# Side-chain changes in a minibinder against thiamine-phosphate pyrophosphorylase

The target is thiamine-phosphate pyrophosphorylase from Nautiliaceae.

Target sequence: MLSYFITSSDYPIQQTFKAIKTYKPDFVCYRNKKYFNLNEIIEFAKFAKKYSKIFINYDDLKDEKLLKYFDGIHFPTSKMDLAKKYHGKIKIASTHSIKEVKKAKNLGFDYITFSPVFNSKGRDGLGIEKLNEICEIFPNTIALGGIISEKEIKEIEKSKAIGFGSIRYFLRINNEK

Starting binder sequence: NSEEDEEDRELMEFAADMMAKVRAKMKAAEAAGYGSGDPYFEELRAELQSAESLYDRLAKRQQ

Modelled complex:
Amino acid sequence: MLSYFITSSDYPIQQTFKAIKTYKPDFVCYRNKKYFNLNEIIEFAKFAKKYSKIFINYDDLKDEKLLKYFDGIHFPTSKMDLAKKYHGKIKIASTHSIKEVKKAKNLGFDYITFSPVFNSKGRDGLGIEKLNEICEIFPNTIALGGIISEKEIKEIEKSKAIGFGSIRYFLRINNEK
Amino acid sequence: NSEEDEEDRELMEFAADMMAKVRAKMKAAEAAGYGSGDPYFEELRAELQSAESLYDRLAKRQQ
């Protein structure tokens, strides 16, 4: 099952590096959204490429020259139409509904995330049954949202999704080993 | 080694280009009346420092 680590500026970059080395996720996305740090982005790319295919979140891509150092781009839902500008890169779209999934399919994305599958930050999860419906429309679906432990991962393994994505599951390594 | 050196030179050029772009934005901000303590200006300063840090680190490896 595909594992997708999405980073966060809420954690020191060294914890992110430890998590990548420990879990060796298939995909990892540099996602900050709060500030731009060229040195940090380049250090991330050089480190993470040893273990994973590496993505940059579109809102963090402040200079297109950065794409040279990444295998792909993860687009937020509102930016899906901009994906046509980028050739030769793996493209992931964030989706939250059947309408958005169909749009991503029509735009020719390689992968989608579908969220929230589980309850997260006061939002009710859409559930495994809905996730399976999405996977019928878009086979390369990565489950996202509320995946914080092996419990959620085991439920996704029984689904039609190709994998899962998370922030906190990977970043808990410093507390759990 | 020569491949790593070439990558470093390319990154140094990219960092230098970014520094030039950010310095131009800071100069324009100063002309518009922004300065030290202004959140927009301090964000630009931090962006500049990050590009400078990359450049300096790579320059040390070239020596």

All structures and outcomes here are computed predictions, not laboratory measurements.

## 1. F14H

In the starting design, the initial reference, binder Phe14 in helix 1 lies against target Leu38, Asp63, Lys65, Leu66 and Tyr69. With F14H, the candidate underperforms severely in silico. No reliable binding arrangement is predicted, probably because polar histidine suits this largely nonpolar patch poorly.

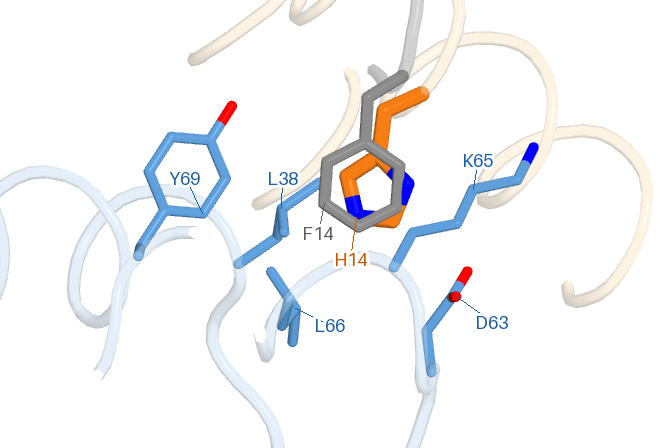
F14H beside target Leu38, Asp63, Lys65, Leu66 and Tyr69, with the old side chain gray, the new one orange and target residues blue. These views use one predicted model apiece and draw its polar contacts as dashes; the discussion ignores those that don't recur across predictions.

## 2. A15K/E43Q/S53D

Binder Ala15 grazes target Leu38, while in helix 2 Glu43 brushes target Lys62 and Ser53 rests on target Asn39. The combination is computed to be strongly unfavorable. The binder has no dependable placement. A long, charged lysine may crowd target Leu38, but the changes cannot be separated.

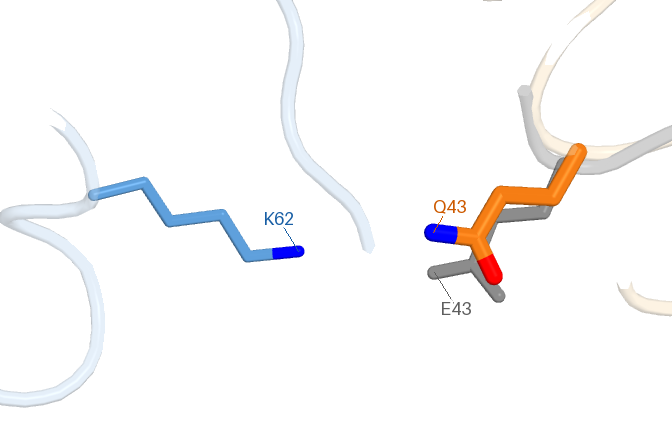
E43Q near target Lys62, with the candidate overlaid on the reference pose.

## 3. E47R/L54Y

In binder helix 2, Glu47 touches target Phe36 and forms a salt bridge with Lys62; Leu54 covers target Leu38, Asn39 and Ile42. The candidate ties with the reference in silico and is not kept. Tyr54 covers the same patch. Arg47 retains the target Phe36 contact and hydrogen-bonds to the Lys62 backbone, perhaps offsetting the like charge it brings there.

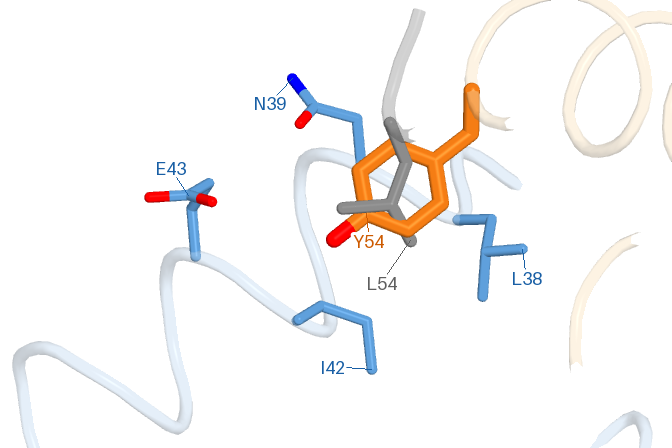
L54Y beside target Leu38, Asn39, Ile42 and Glu43.

## 4. L54Y

L54Y alone replaces the binder leucine lying on target Leu38, Asn39 and Ile42. The change is computed to be neutral, and the reference stands. Tyrosine meets the same residues, suggesting that either large, mostly nonpolar side chain can serve here.

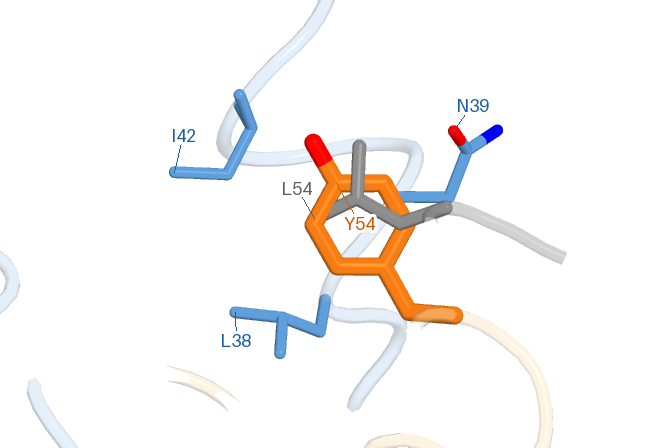
L54Y against target Leu38, Asn39 and Ile42.

## 5. R57T

Binder Arg57, late in helix 2, hydrogen-bonds to target Asn39 and forms a salt bridge with target Glu43. The threonine candidate underperforms in silico. Thr57 makes no lasting target contact, presumably lacking both the reach and the charge. Binder Phe14 and Met18 also lose some packing.

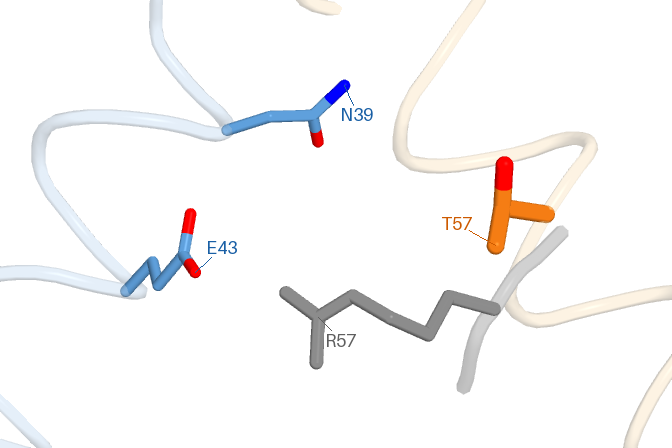
R57T near target Asn39 and Glu43.

## 6. A46Q/E47R/L54Y

Binder Ala46 in helix 2 has no consistent target partner; Glu47 meets target Phe36 and Lys62, and Leu54 meets target Leu38, Asn39 and Ile42. This candidate outperforms the reference in silico and replaces it, carrying all three changes forward.

Gln46 lies against target Phe36 and hydrogen-bonds to its backbone, while Arg47 and Tyr54 behave as in candidate 3. That neutral candidate lacks only A46Q, so the glutamine likely supplies the gain in this background, by reaching a loop that alanine cannot.

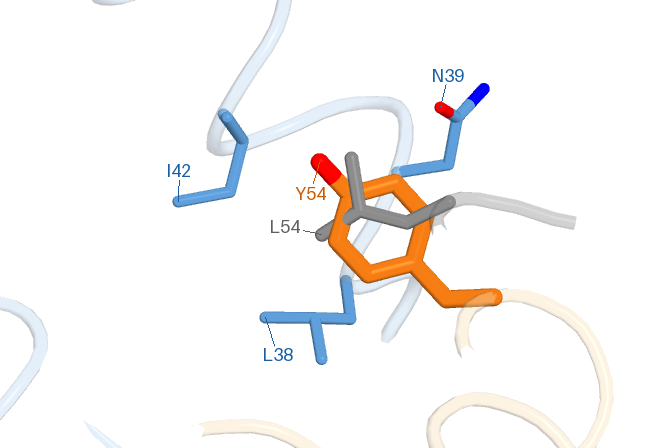
L54Y within this combination, beside target Leu38, Asn39 and Ile42.

## 7. F14L

Binder Phe14 now contacts target Leu38, Lys65, Leu66 and Tyr69. Leucine is computed to be favorable, and this candidate becomes the reference. Leu14 keeps those partners, and binder Asp17 settles against target Lys65. Taken with the histidine result, this suggests that nonpolar character matters more than a ring, and that leucine may fit more easily.

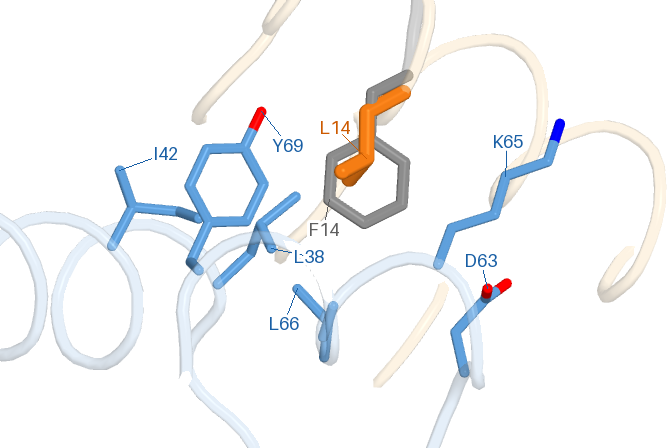
F14L among target Leu38, Ile42, Asp63, Lys65, Leu66 and Tyr69.

## 8. M18I/R47I

Binder Met18 in helix 1 sits against target Phe36, Leu38 and Asp63; Arg47 touches target Phe36 and the similarly charged Lys62. In silico, the pair outperforms the reference, and both changes are adopted.

Each isoleucine keeps its predecessor's partners. Binder Gln46 additionally reaches target Tyr35, Ser50 hydrogen-bonds to the target Phe36 backbone, and Glu10 pairs with target Lys68. Relief of charge repulsion and firmer nonpolar packing around target Phe36 are plausible reasons, though neither change is tested alone.

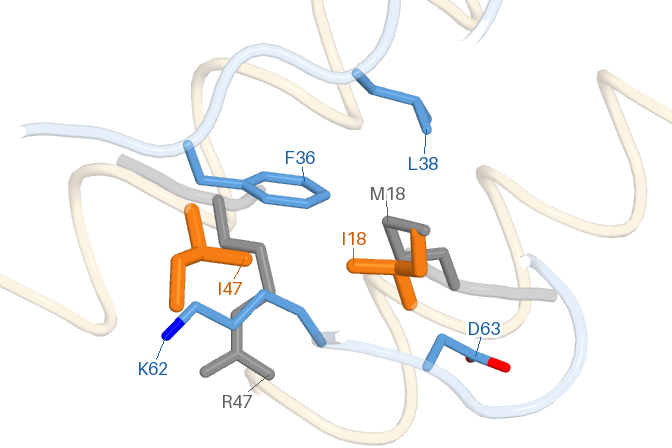
M18I/R47I around target Phe36, Leu38, Lys62 and Asp63.

## 9. D8Y/D17H

In binder helix 1, Asp8 now has no stable target contact, while Asp17 forms a salt bridge with target Lys65 close to the like-charged Asp63. The computed outcome is essentially unchanged, so neither change is kept. Tyr8 remains unengaged. His17 still touches target Lys65 and hydrogen-bonds to Asp63, so losing an attraction may be balanced by this bond and the removal of a repulsion.

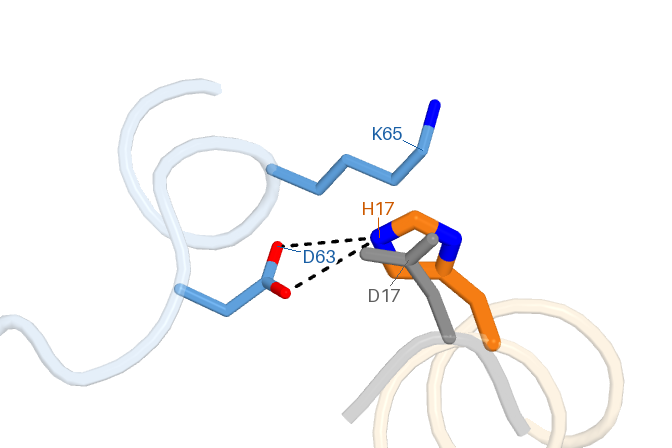
D17H beside target Asp63 and Lys65.

## 10. E4Q

Binder Glu4, near the start of helix 1, has no regular contact with the target. E4Q performs on a par with the reference in silico and is set aside. Gln4 is equally unengaged, so charge here appears to matter little.

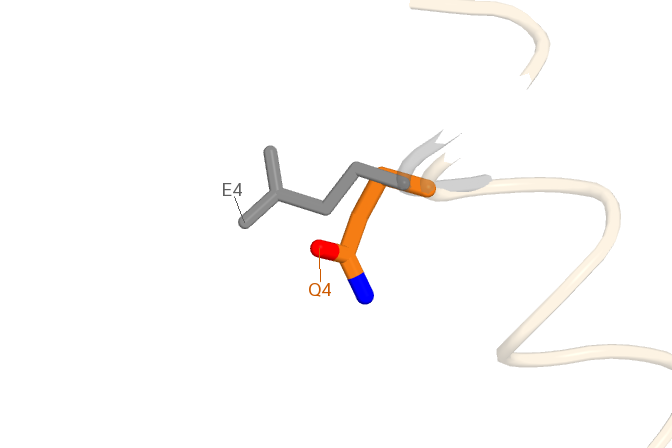
E4Q, with no target residue close enough to be drawn.

## 11. L11V/Q46F/Y54I

Binder Leu11 in helix 1 contacts target Ile42 and Tyr69. Gln46 meets target Tyr35 and Phe36, bonding to the latter's backbone, and Tyr54 spans target Leu38, Asn39 and Ile42. Together, the changes are computed to be highly unfavorable.

Val11 only skims its partners, Ile54 misses target Ile42, and Phe46 keeps the packing without the hydrogen bond. Poorer coverage of target Ile42 and the lost bond may both contribute.

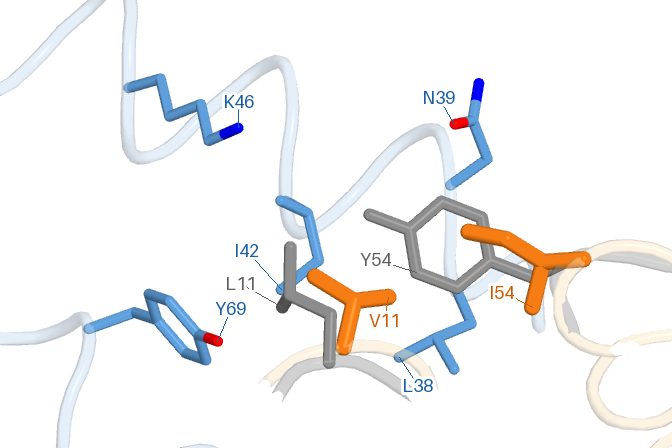
Y54I and L11V near target Leu38, Asn39, Ile42, Lys46 and Tyr69.

## 12. D17E/I18K/S50R

Binder Asp17 pairs with target Lys65, Ile18 contacts target Phe36, Leu38 and Asp63, and Ser50 in helix 2 hydrogen-bonds to the backbones of target Phe36 and Leu38. The candidate underperforms by a wide margin in silico. No credible complex emerges. Lys18 would bring charge to a mostly nonpolar site and Arg50 bulk to a close backbone contact; either could be responsible.

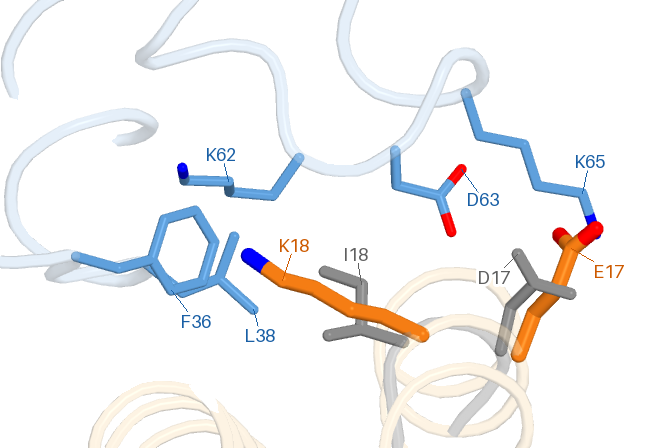
I18K and D17E near target Phe36, Leu38, Lys62, Asp63 and Lys65, with the candidate overlaid on the reference pose.

## 13. A15Q

Binder Ala15 makes only glancing contact with target Leu38. Glutamine here is computed to be very unfavorable. The binder's position becomes uncertain, as in the candidate containing Lys15. The alanine probably occupies a gap too narrow for a long polar side chain.

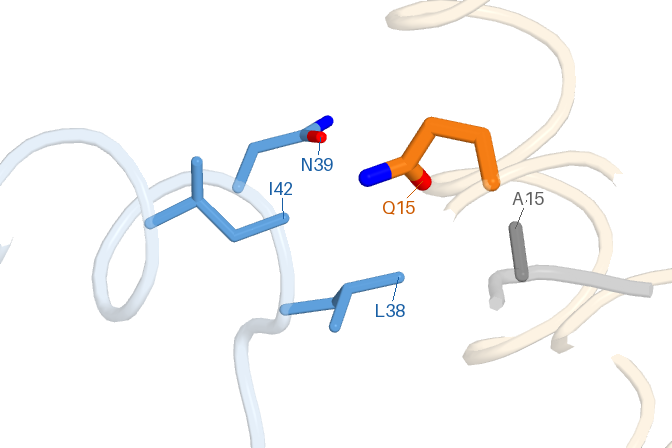
A15Q near target Leu38, Asn39 and Ile42.

## 14. I18Y

Binder Ile18 nestles among target Phe36, Leu38 and Asp63. With tyrosine, the candidate greatly underperforms in silico. No convincing binding mode remains, suggesting that a site which accepts methionine or isoleucine cannot accommodate a wide, rigid ring.

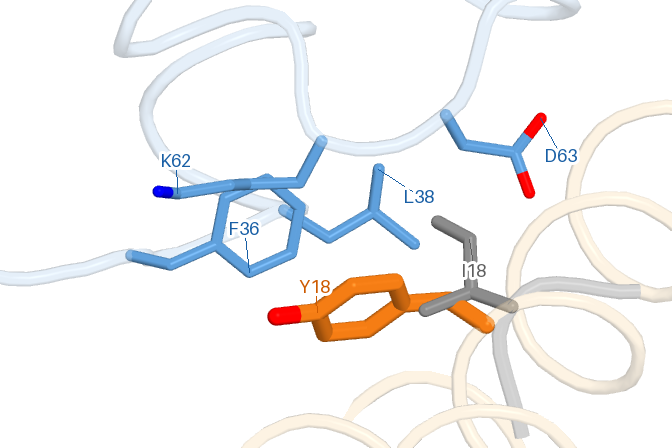
I18Y among target Phe36, Leu38, Lys62 and Asp63.

## 15. E10Q/L11M/Y54K

Binder Glu10 in helix 1 forms a salt bridge with target Lys68, Leu11 touches target Ile42 and Tyr69, and Tyr54 covers target Leu38, Asn39 and Ile42. This set is computed to be markedly unfavorable.

Gln10 reduces the salt bridge to a hydrogen bond, and Met11 exchanges target Tyr69 for Lys46. Lys54 hydrogen-bonds to target Asn39 but leaves Ile42. The new contacts apparently fail to repay the lost packing and charge pairing, with each change's share unknown.

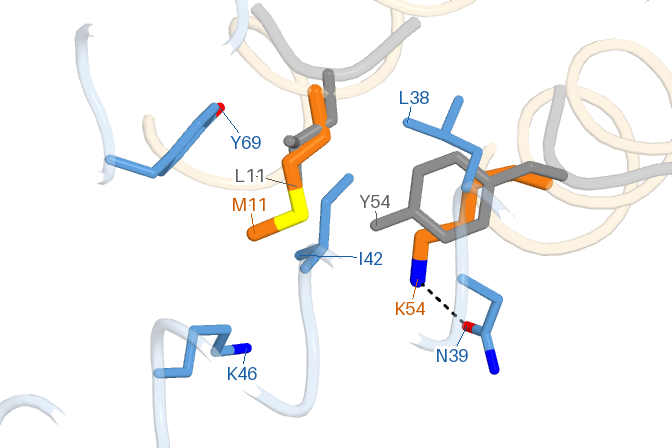
Y54K and L11M near target Leu38, Asn39, Ile42, Lys46 and Tyr69.

## 16. I18V/K21R/Q46I

Binder Ile18 contacts target Phe36, Leu38 and Asp63, and Lys21 in the same helix forms a salt bridge with that aspartate. Gln46 engages target Tyr35 and Phe36. In silico, the candidate underperforms heavily.

Arg21 preserves the salt bridge, but Val18 reaches only target Asp63. Ile46 scarcely meets target Phe36, and both positions 46 and 50 lose their bonds to its backbone. A loosened hold on this loop is the likely shared cause.

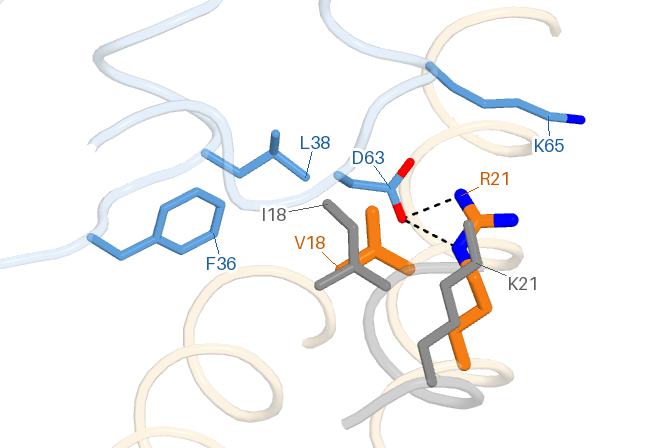
I18V and K21R near target Phe36, Leu38, Asp63 and Lys65.

## 17. A51K

Binder Ala51 in helix 2 lightly touches target Leu38. Lysine is computed to be strongly unfavorable. The prediction finds no trustworthy placement, probably because a long, charged side chain obstructs the helix's close approach to target Leu38.

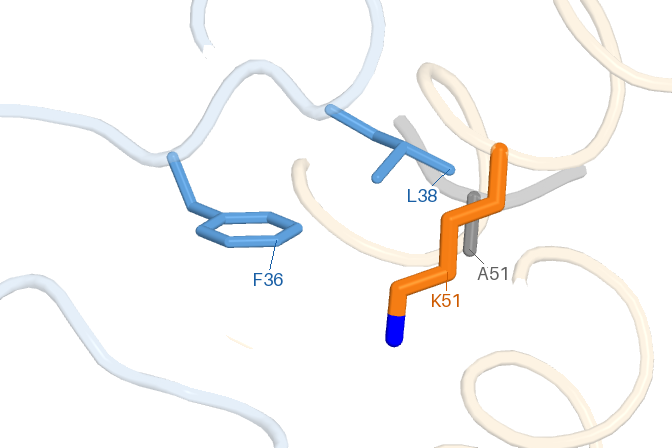
A51K near target Phe36 and Leu38.

## The final design and what the target favors

Candidate 8 is the best overall. It carries F14L/M18I/A46Q/E47I/L54Y, far outperforms the starting design in silico and has a confidently predicted interface.

Final binder sequence: NSEEDEEDRELMELAADIMAKVRAKMKAAEAAGYGSGDPYFEELRQILQSAESYYDRLAKRQQ

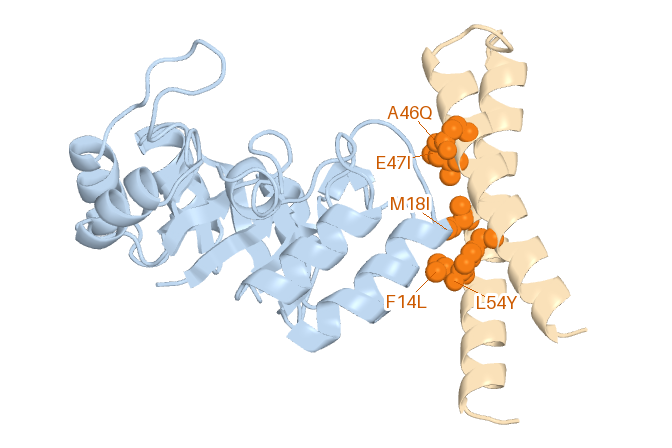
The final complex, with the target pale blue, the binder pale orange and side chains that differ from the start as orange spheres.

The predictions favor fitted nonpolar side chains over target Phe36, Leu38, Ile42, Leu66 and Tyr69: leucine at binder positions 11 and 14, isoleucine at 18 and 47, and leucine or tyrosine at 54. Binder Gln46 and Ser50 add hydrogen bonds to the backbone around target Phe36. The evidence is most direct for Leu14 and Gln46.

Around this core, the predictions support complementary charges, with binder Glu10 facing target Lys68 and Lys21 facing target Asp63. Position 17 appears more tolerant, and positions 4 and 8 seem to matter little. Binder Arg57 is preferred to threonine in the starting design, although it is not among the final design's steady contacts.

The predictions disfavor histidine at binder position 14, tyrosine at 18, and long polar replacements for Ala15 and Ala51, which seem to leave room for target Leu38. Combinations that shorten the side chain at 11 or 18, put lysine at 18 or 54, or remove the hydrogen bonds from 46 and 50 also fare poorly.